Q: The target is purine nucleoside phosphorylase from Facklamia, possibly a single domain of it.

Target sequence: MKLENFEEKGLKVFLAGASFNFRQAKLQEEAFCQQINLALKSGGFPEGTLYSGKQVHGDRIEYCGGQNGQEEAFGRSFMDTDGLITDKSEVILMTKFADCTPILLYDPVKKAQCLVHSGWRGSAKEIGRKAVQSMQAHFNSQLKDLMAMVGPSIGQVDYQVDEVVYQAFEKRSDRMSYFKPDPHEAGKYYLDMTQANVCLLLDAGLKESQIYADTRSTFSSSQLHSARREGTNYQLNAIFSMIQA

Starting minibinder: MKKVEVDPNDYELTPEDLKEMVIMYLRSRGAKDPIKVEEKDGKLIFFYDGDEDITEEMIHDYVL

A: All structures and binding outcomes here are computed, not measured.

Q: If the binder carries Asp10→Tyr, is it predicted to lose grip on the target?

A: Yes, its grip loosens. Asp10, in a loop, forms a salt bridge with the target's Lys26, makes a backbone hydrogen bond to Arg23 and rests against Thr232. The mutant cannot be placed reliably, but a bulky, uncharged ring plausibly suits this basic patch less well.

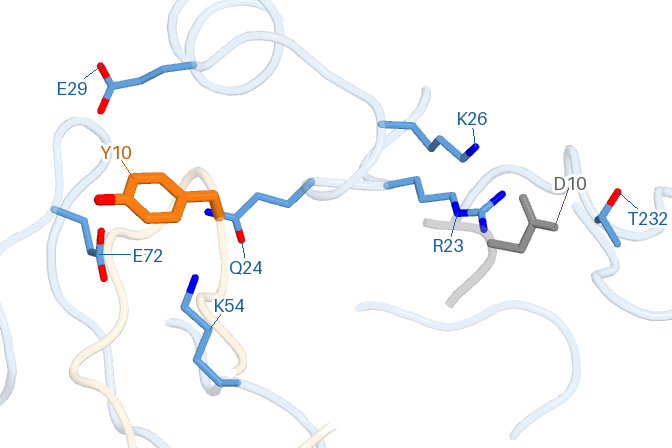
Asp10→Tyr laid onto the earlier pose near the target's Arg23, Lys26 and Thr232, with the old side chain gray, the new one orange and target residues blue. Each close-up shows one of several predicted models, with close polar atoms joined by dashes; some don't hold up in repeat predictions, and the text doesn't count them.

Q: Is predicted binding stronger or weaker with Tyr11→Trp?

A: Neither; about equal. This loop tyrosine only grazes the target's Arg23, Ala25 and Tyr234, and tryptophan finds no lasting contact. Elsewhere, binder Glu57 gains a hydrogen bond to the target's Thr232 backbone and binder Tyr62 meets Val164, to no net benefit. Tyr11 stays.

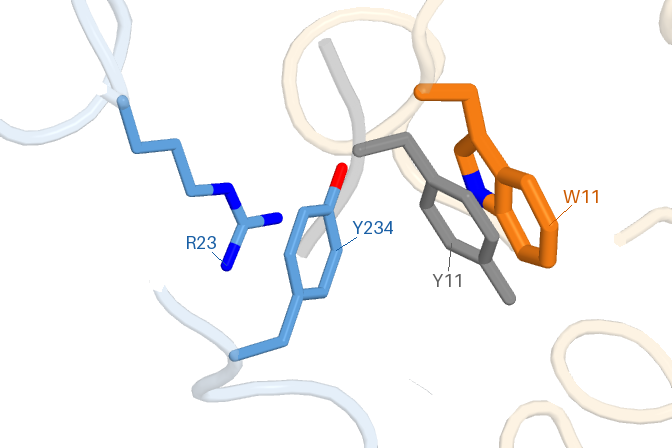
Tyr11→Trp beside the target's Arg23 and Tyr234.

Q: Does Leu64→Gly improve predicted binding?

A: No, it makes it worse. Leu64, the binder's last residue, lies against the target's Ala227 and Tyr234. The mutant's position is uncertain, but glycine has no side chain to cover that surface, which probably costs the tail an anchor.

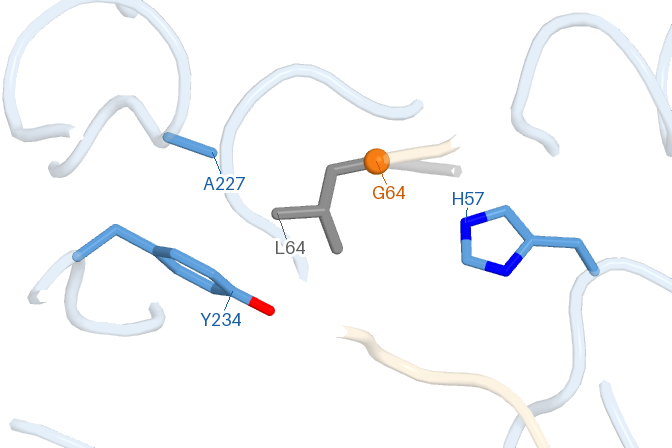
Leu64→Gly with the target's His57, Ala227 and Tyr234.

Q: Would Asp10→Gln loosen the modelled grip?

A: Yes, it would, and no dependable binding arrangement emerges. Glutamine is still polar, but it is longer and cannot form a salt bridge with the target's Lys26, so polarity alone seems insufficient.

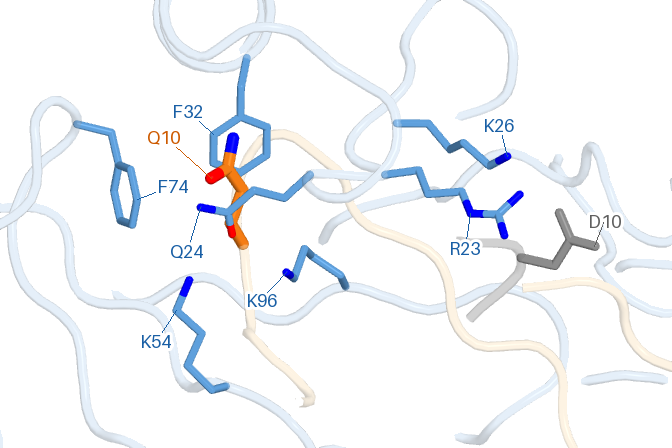
Asp10→Gln laid onto the earlier pose near the target's Arg23, Gln24 and Lys26.

Q: Which word fits the prediction for Asp10→Arg, stronger or weaker?

A: Weaker, again with no trustworthy placement. Arginine brings positive charge where aspartate sits beside the target's Arg23 and Lys26. Tyrosine, glutamine and arginine all add size and remove the negative charge, so either could be responsible. The working design keeps Asp10.

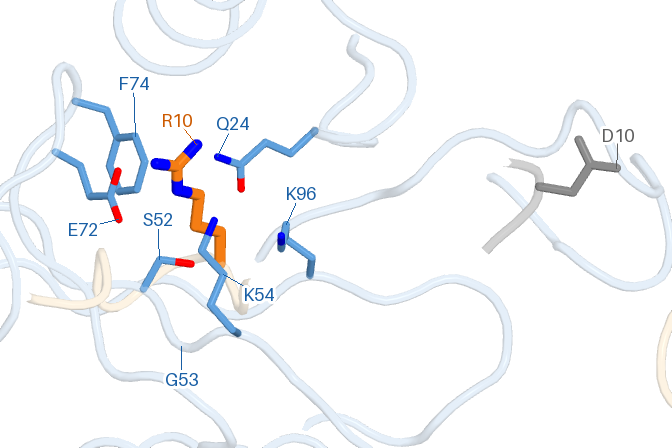
Asp10→Arg laid onto the earlier pose near the target's Gln24, Lys54 and Lys96.

Q: Is Tyr62→Ala expected to improve binding?

A: No, it's roughly neutral. Tyr62, in the binder's second helix, leans on the target's Trp120 and hydrogen-bonds to it through the backbone. Alanine holds no consistent contact, so that interaction apparently contributes little at this stage. The swap is not kept.

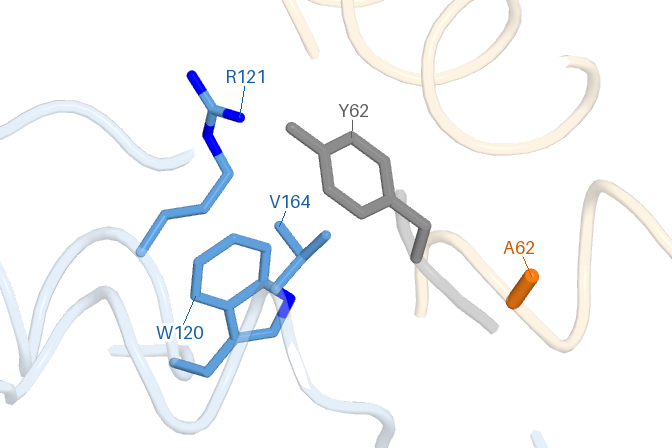
Tyr62→Ala with the target's Trp120, Arg121 and Val164.

Q: With Asp61→Tyr, would the binder's predicted hold slip?

A: No, it stays about the same. This second-helix aspartate forms a salt bridge with the target's Arg228, and tyrosine lies against that arginine instead. Binder Tyr62 also gains contact with the target's Val164, while binder His60 leaves Thr232. The exchanges seem to balance, and Asp61 remains.

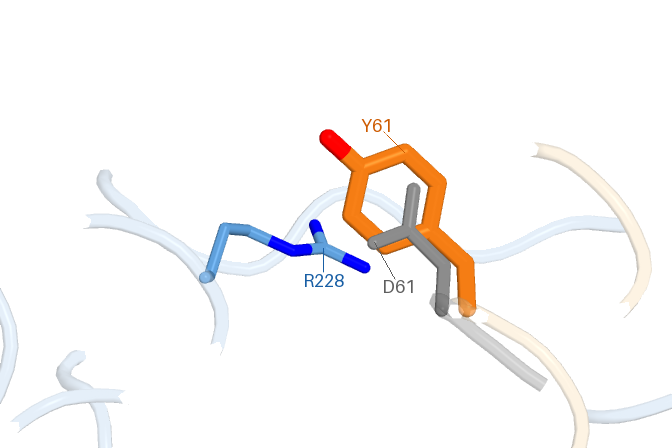
Asp61→Tyr beside the target's Arg228.

Q: Stronger or weaker: what is predicted for Glu12→Asn?

A: Weaker. From its loop, Glu12 forms salt bridges with the target's Arg23 and Lys96, hydrogen-bonds to the backbone of Gln24 and Ala25, and nestles against Arg23, Ala25 and Leu236. The mutant has no reliable docking position. Asparagine probably lacks both the reach and the charge for this network.

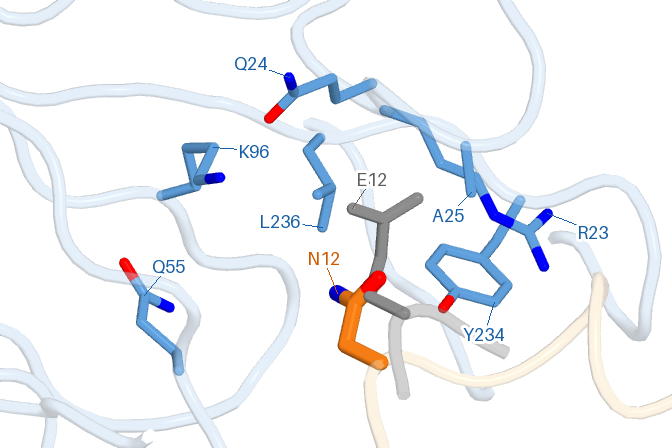
Glu12→Asn among the target's Arg23, Gln24, Ala25, Lys96 and Leu236.

Q: Does Asn9→His help binding in the predictions?

A: No, it makes little difference. Asn9, in the same loop, has a backbone hydrogen bond to the target's Lys26, whereas histidine just brushes Ala25. That bond seems dispensable here. The working design is still the starting sequence.

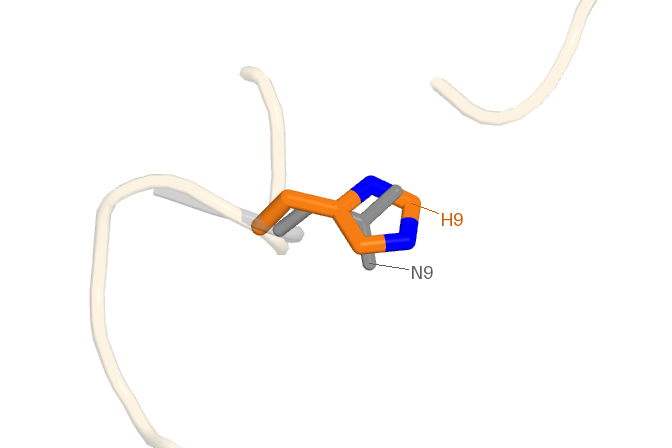
Asn9→His with the old binder laid onto the new pose and no target residue close enough to be drawn.

Q: Would Asp17→Ala cost the binder its modelled grip?

A: No, its grip tightens greatly. Asp17, in the first helix, sits near the target's Asp80, negative charge against negative charge. Alanine removes that pairing and settles against the target's Val56. Along the helix, binder Met21 now touches His57, and binder Tyr25 and Arg29 touch Val164.

Relief of repulsion likely lets the helix seat better, outweighing the loss of binder Asp10's salt bridge to Lys26 and binder His60's contact with Thr232. Ala17 enters the working design.

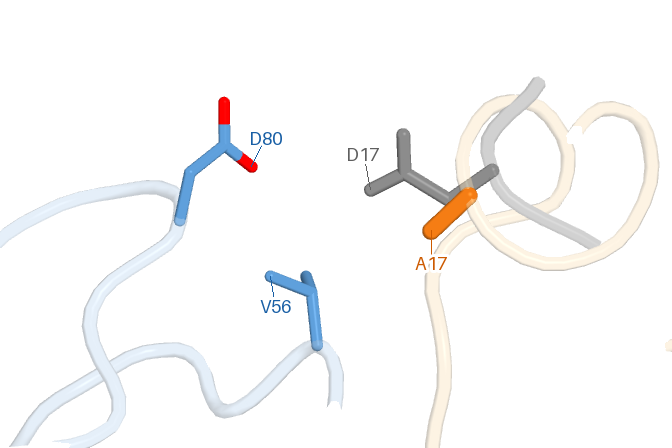
Asp17→Ala with the target's Val56 and Asp80.

Q: On that working design, does Asp61→Gln make predicted binding stronger or weaker?

A: Stronger. Aspartate lies against the target's Arg228 and pairs with its charge. Glutamine gives up that salt bridge, but hydrogen-bonds to the target's Gln160 and Lys188 and makes a backbone hydrogen bond to Arg228. Its longer side chain, which can both donate and accept hydrogen bonds, seems to suit these partners. Gln61 is carried forward.

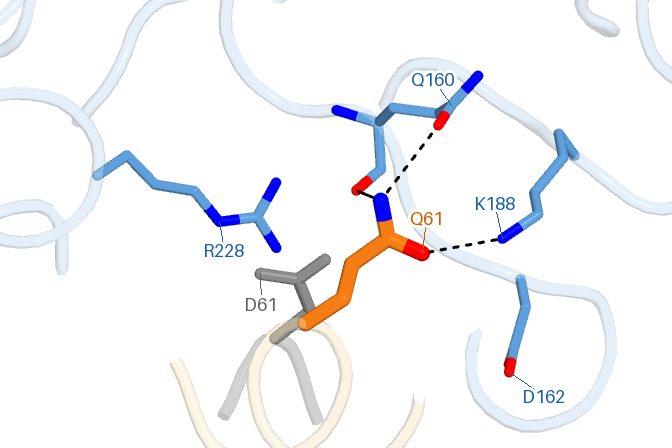
Asp61→Gln with the target's Gln160, Asp162, Lys188 and Arg228.

Q: Does Asn9→Lys improve computed binding?

A: No, it makes it much worse. Lysine keeps the backbone hydrogen bonds that Asn9 now makes to the target's Arg23 and Lys26, although the distant binder Leu64 loses its backbone bond to Tyr159. The local contacts don't explain the drop. Repulsion from those basic target residues is possible, and would fit the earlier tolerance of mostly uncharged histidine. Asn9 stays.

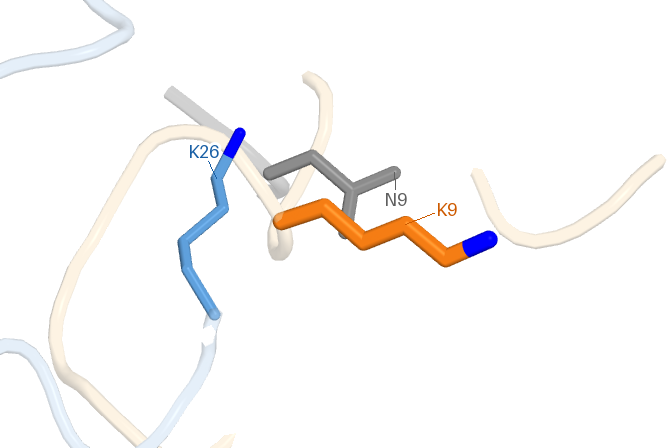
Asn9→Lys beside the target's Lys26.

Q: If Gln61→Glu is made, does the predicted grip slacken?

A: Yes, it does. Glutamate keeps the backbone bond to the target's Arg228 and forms a salt bridge with Lys188, but loses the hydrogen bond to Gln160. As the two side chains are almost the same size, glutamine's advantage probably lies in its neutral amide rather than in length alone. Gln61 is retained.

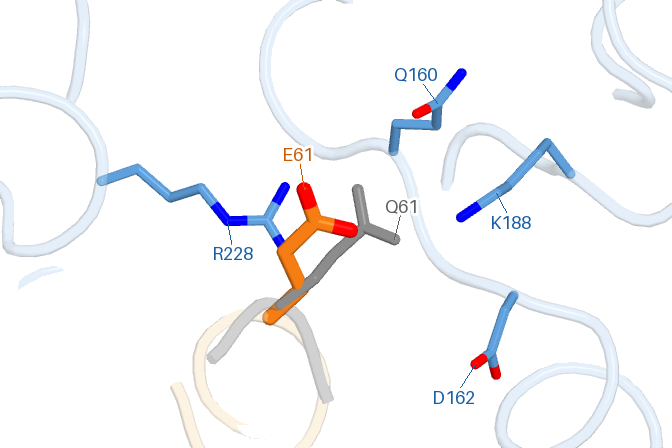
Gln61→Glu with the target's Gln160, Asp162, Lys188 and Arg228.

Q: Should Glu12→Phe bind more strongly or more weakly, by prediction?

A: Far more weakly. In the working design, Glu12 holds its salt bridge to the target's Arg23 and its hydrogen bonds to the Gln24 and Ala25 backbone, and its own backbone bonds to Tyr234. The mutant's placement is unreliable, but a phenyl ring offers neither charge nor hydrogen bonding. Together with asparagine, this suggests the site wants a carboxylate, so Glu12 stays.

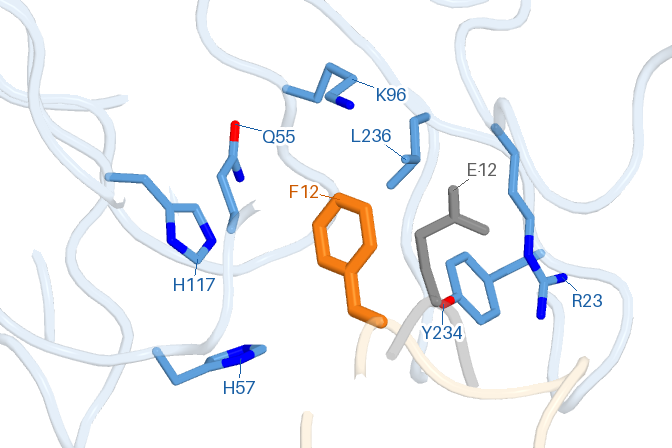
Glu12→Phe among the target's Arg23, Lys96, Tyr234 and Leu236.

Q: Is binding predicted to improve with Leu64→Trp?

A: Yes. Tryptophan preserves leucine's backbone hydrogen bond to the target's Tyr159 and its contacts with Ala227 and Tyr234, then spreads onto Gly231 and Thr232. The broad ring probably buries more of this loop surface, consistent with the loss predicted for glycine. Trp64 joins the working design.

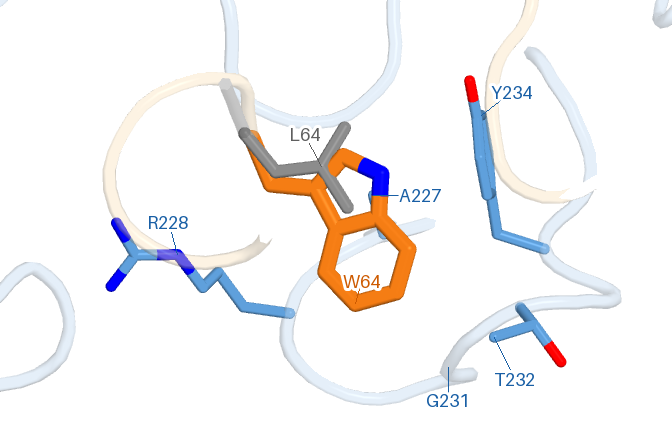
Leu64→Trp with the target's Ala227, Gly231, Thr232 and Tyr234.

Q: Would Trp64→Gln weaken the expected hold on the target?

A: Yes, sharply. Glutamine keeps the bond to the target's Tyr159, still touches Ala227 and Tyr234, and even adds a hydrogen bond to Tyr234, but leaves Gly231 and Thr232 uncovered. Binder Gln61 also loses its bonds to Gln160 and Lys188, resting against Arg228 instead. A large, mostly nonpolar group here may therefore help position its neighbor too. Trp64 is kept.

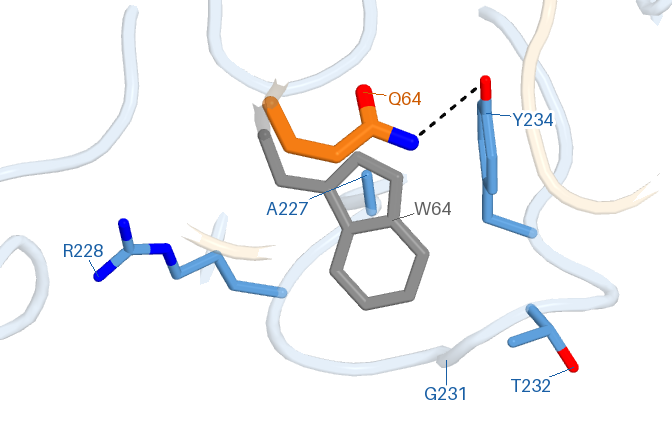
Trp64→Gln with the target's Ala227, Gly231, Thr232 and Tyr234.

Q: For Tyr62→Phe, is the predicted binding stronger or weaker?

A: Weaker. Only a hydroxyl goes, and phenylalanine keeps the backbone bond to the target's Trp120 and the contacts with Trp120 and Val164.

The changes lie elsewhere. Binder Tyr25 loses its hydrogen bond to the target's Asp162, and binder Asn9 and Glu12 lose backbone bonds to Lys26 and Tyr234. Meanwhile binder Asn9 meets Ala25, Asp10 regains its Lys26 salt bridge, and Tyr11 makes a backbone bond to Tyr234. The contacts give no clear cause, especially since alanine was tolerated in the starting design. Tyr62 stays.

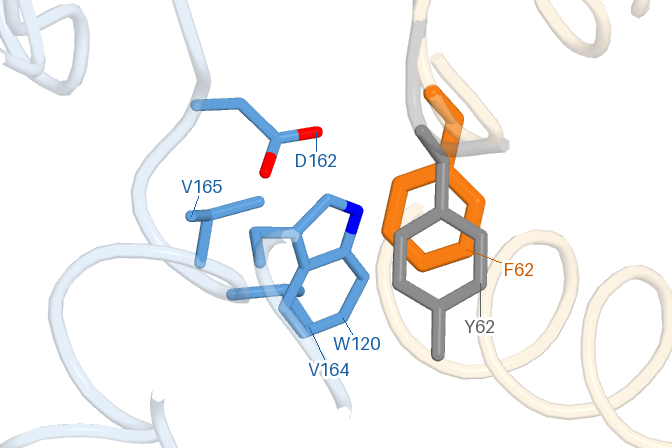
Tyr62→Phe with the target's Trp120, Asp162, Val164 and Val165.

Q: Which design is best overall?

A: The one carrying Asp17→Ala, Asp61→Gln and Leu64→Trp. It is predicted to bind far better than the start, and its interface is modelled with confidence.

Final sequence: MKKVEVDPNDYELTPEALKEMVIMYLRSRGAKDPIKVEEKDGKLIFFYDGDEDITEEMIHQYVW

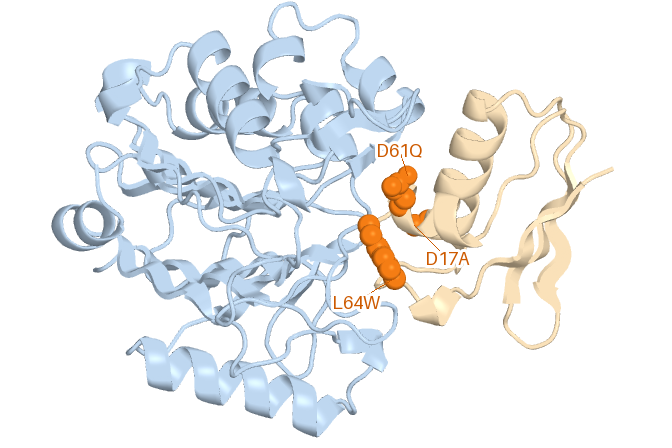
The whole final complex, with the target pale blue, the binder pale orange and the side chains that differ from the start as orange spheres.

Q: What does this target want from a binder?

A: In the binder's early loop, the predictions favor glutamate at position 12, engaging the target's Arg23 and the backbone of Gln24 and Ala25. They also favor aspartate at 10, although its salt bridge comes and goes. Larger or neutral replacements at those positions fare poorly, as does added positive charge at 9 or 10.

In the first helix, they favor a small, nonpolar residue at 17, against the target's Val56, and disfavor an acid there near Asp80. Binder Leu13, Met21, Tyr25, Ser28 and Arg29 also contact the target, at Val56, Arg121 and the stretch from Asp162 to Val164, though no swap tests them.

At the far end, they favor glutamine over either acid at 61, bonding to the target's Gln160 and Lys188, and tyrosine over phenylalanine at 62. Position 64 does best with a broad aromatic side chain covering the target's Ala227, Gly231, Thr232 and Tyr234, and the predictions argue against glycine or a polar side chain like glutamine there.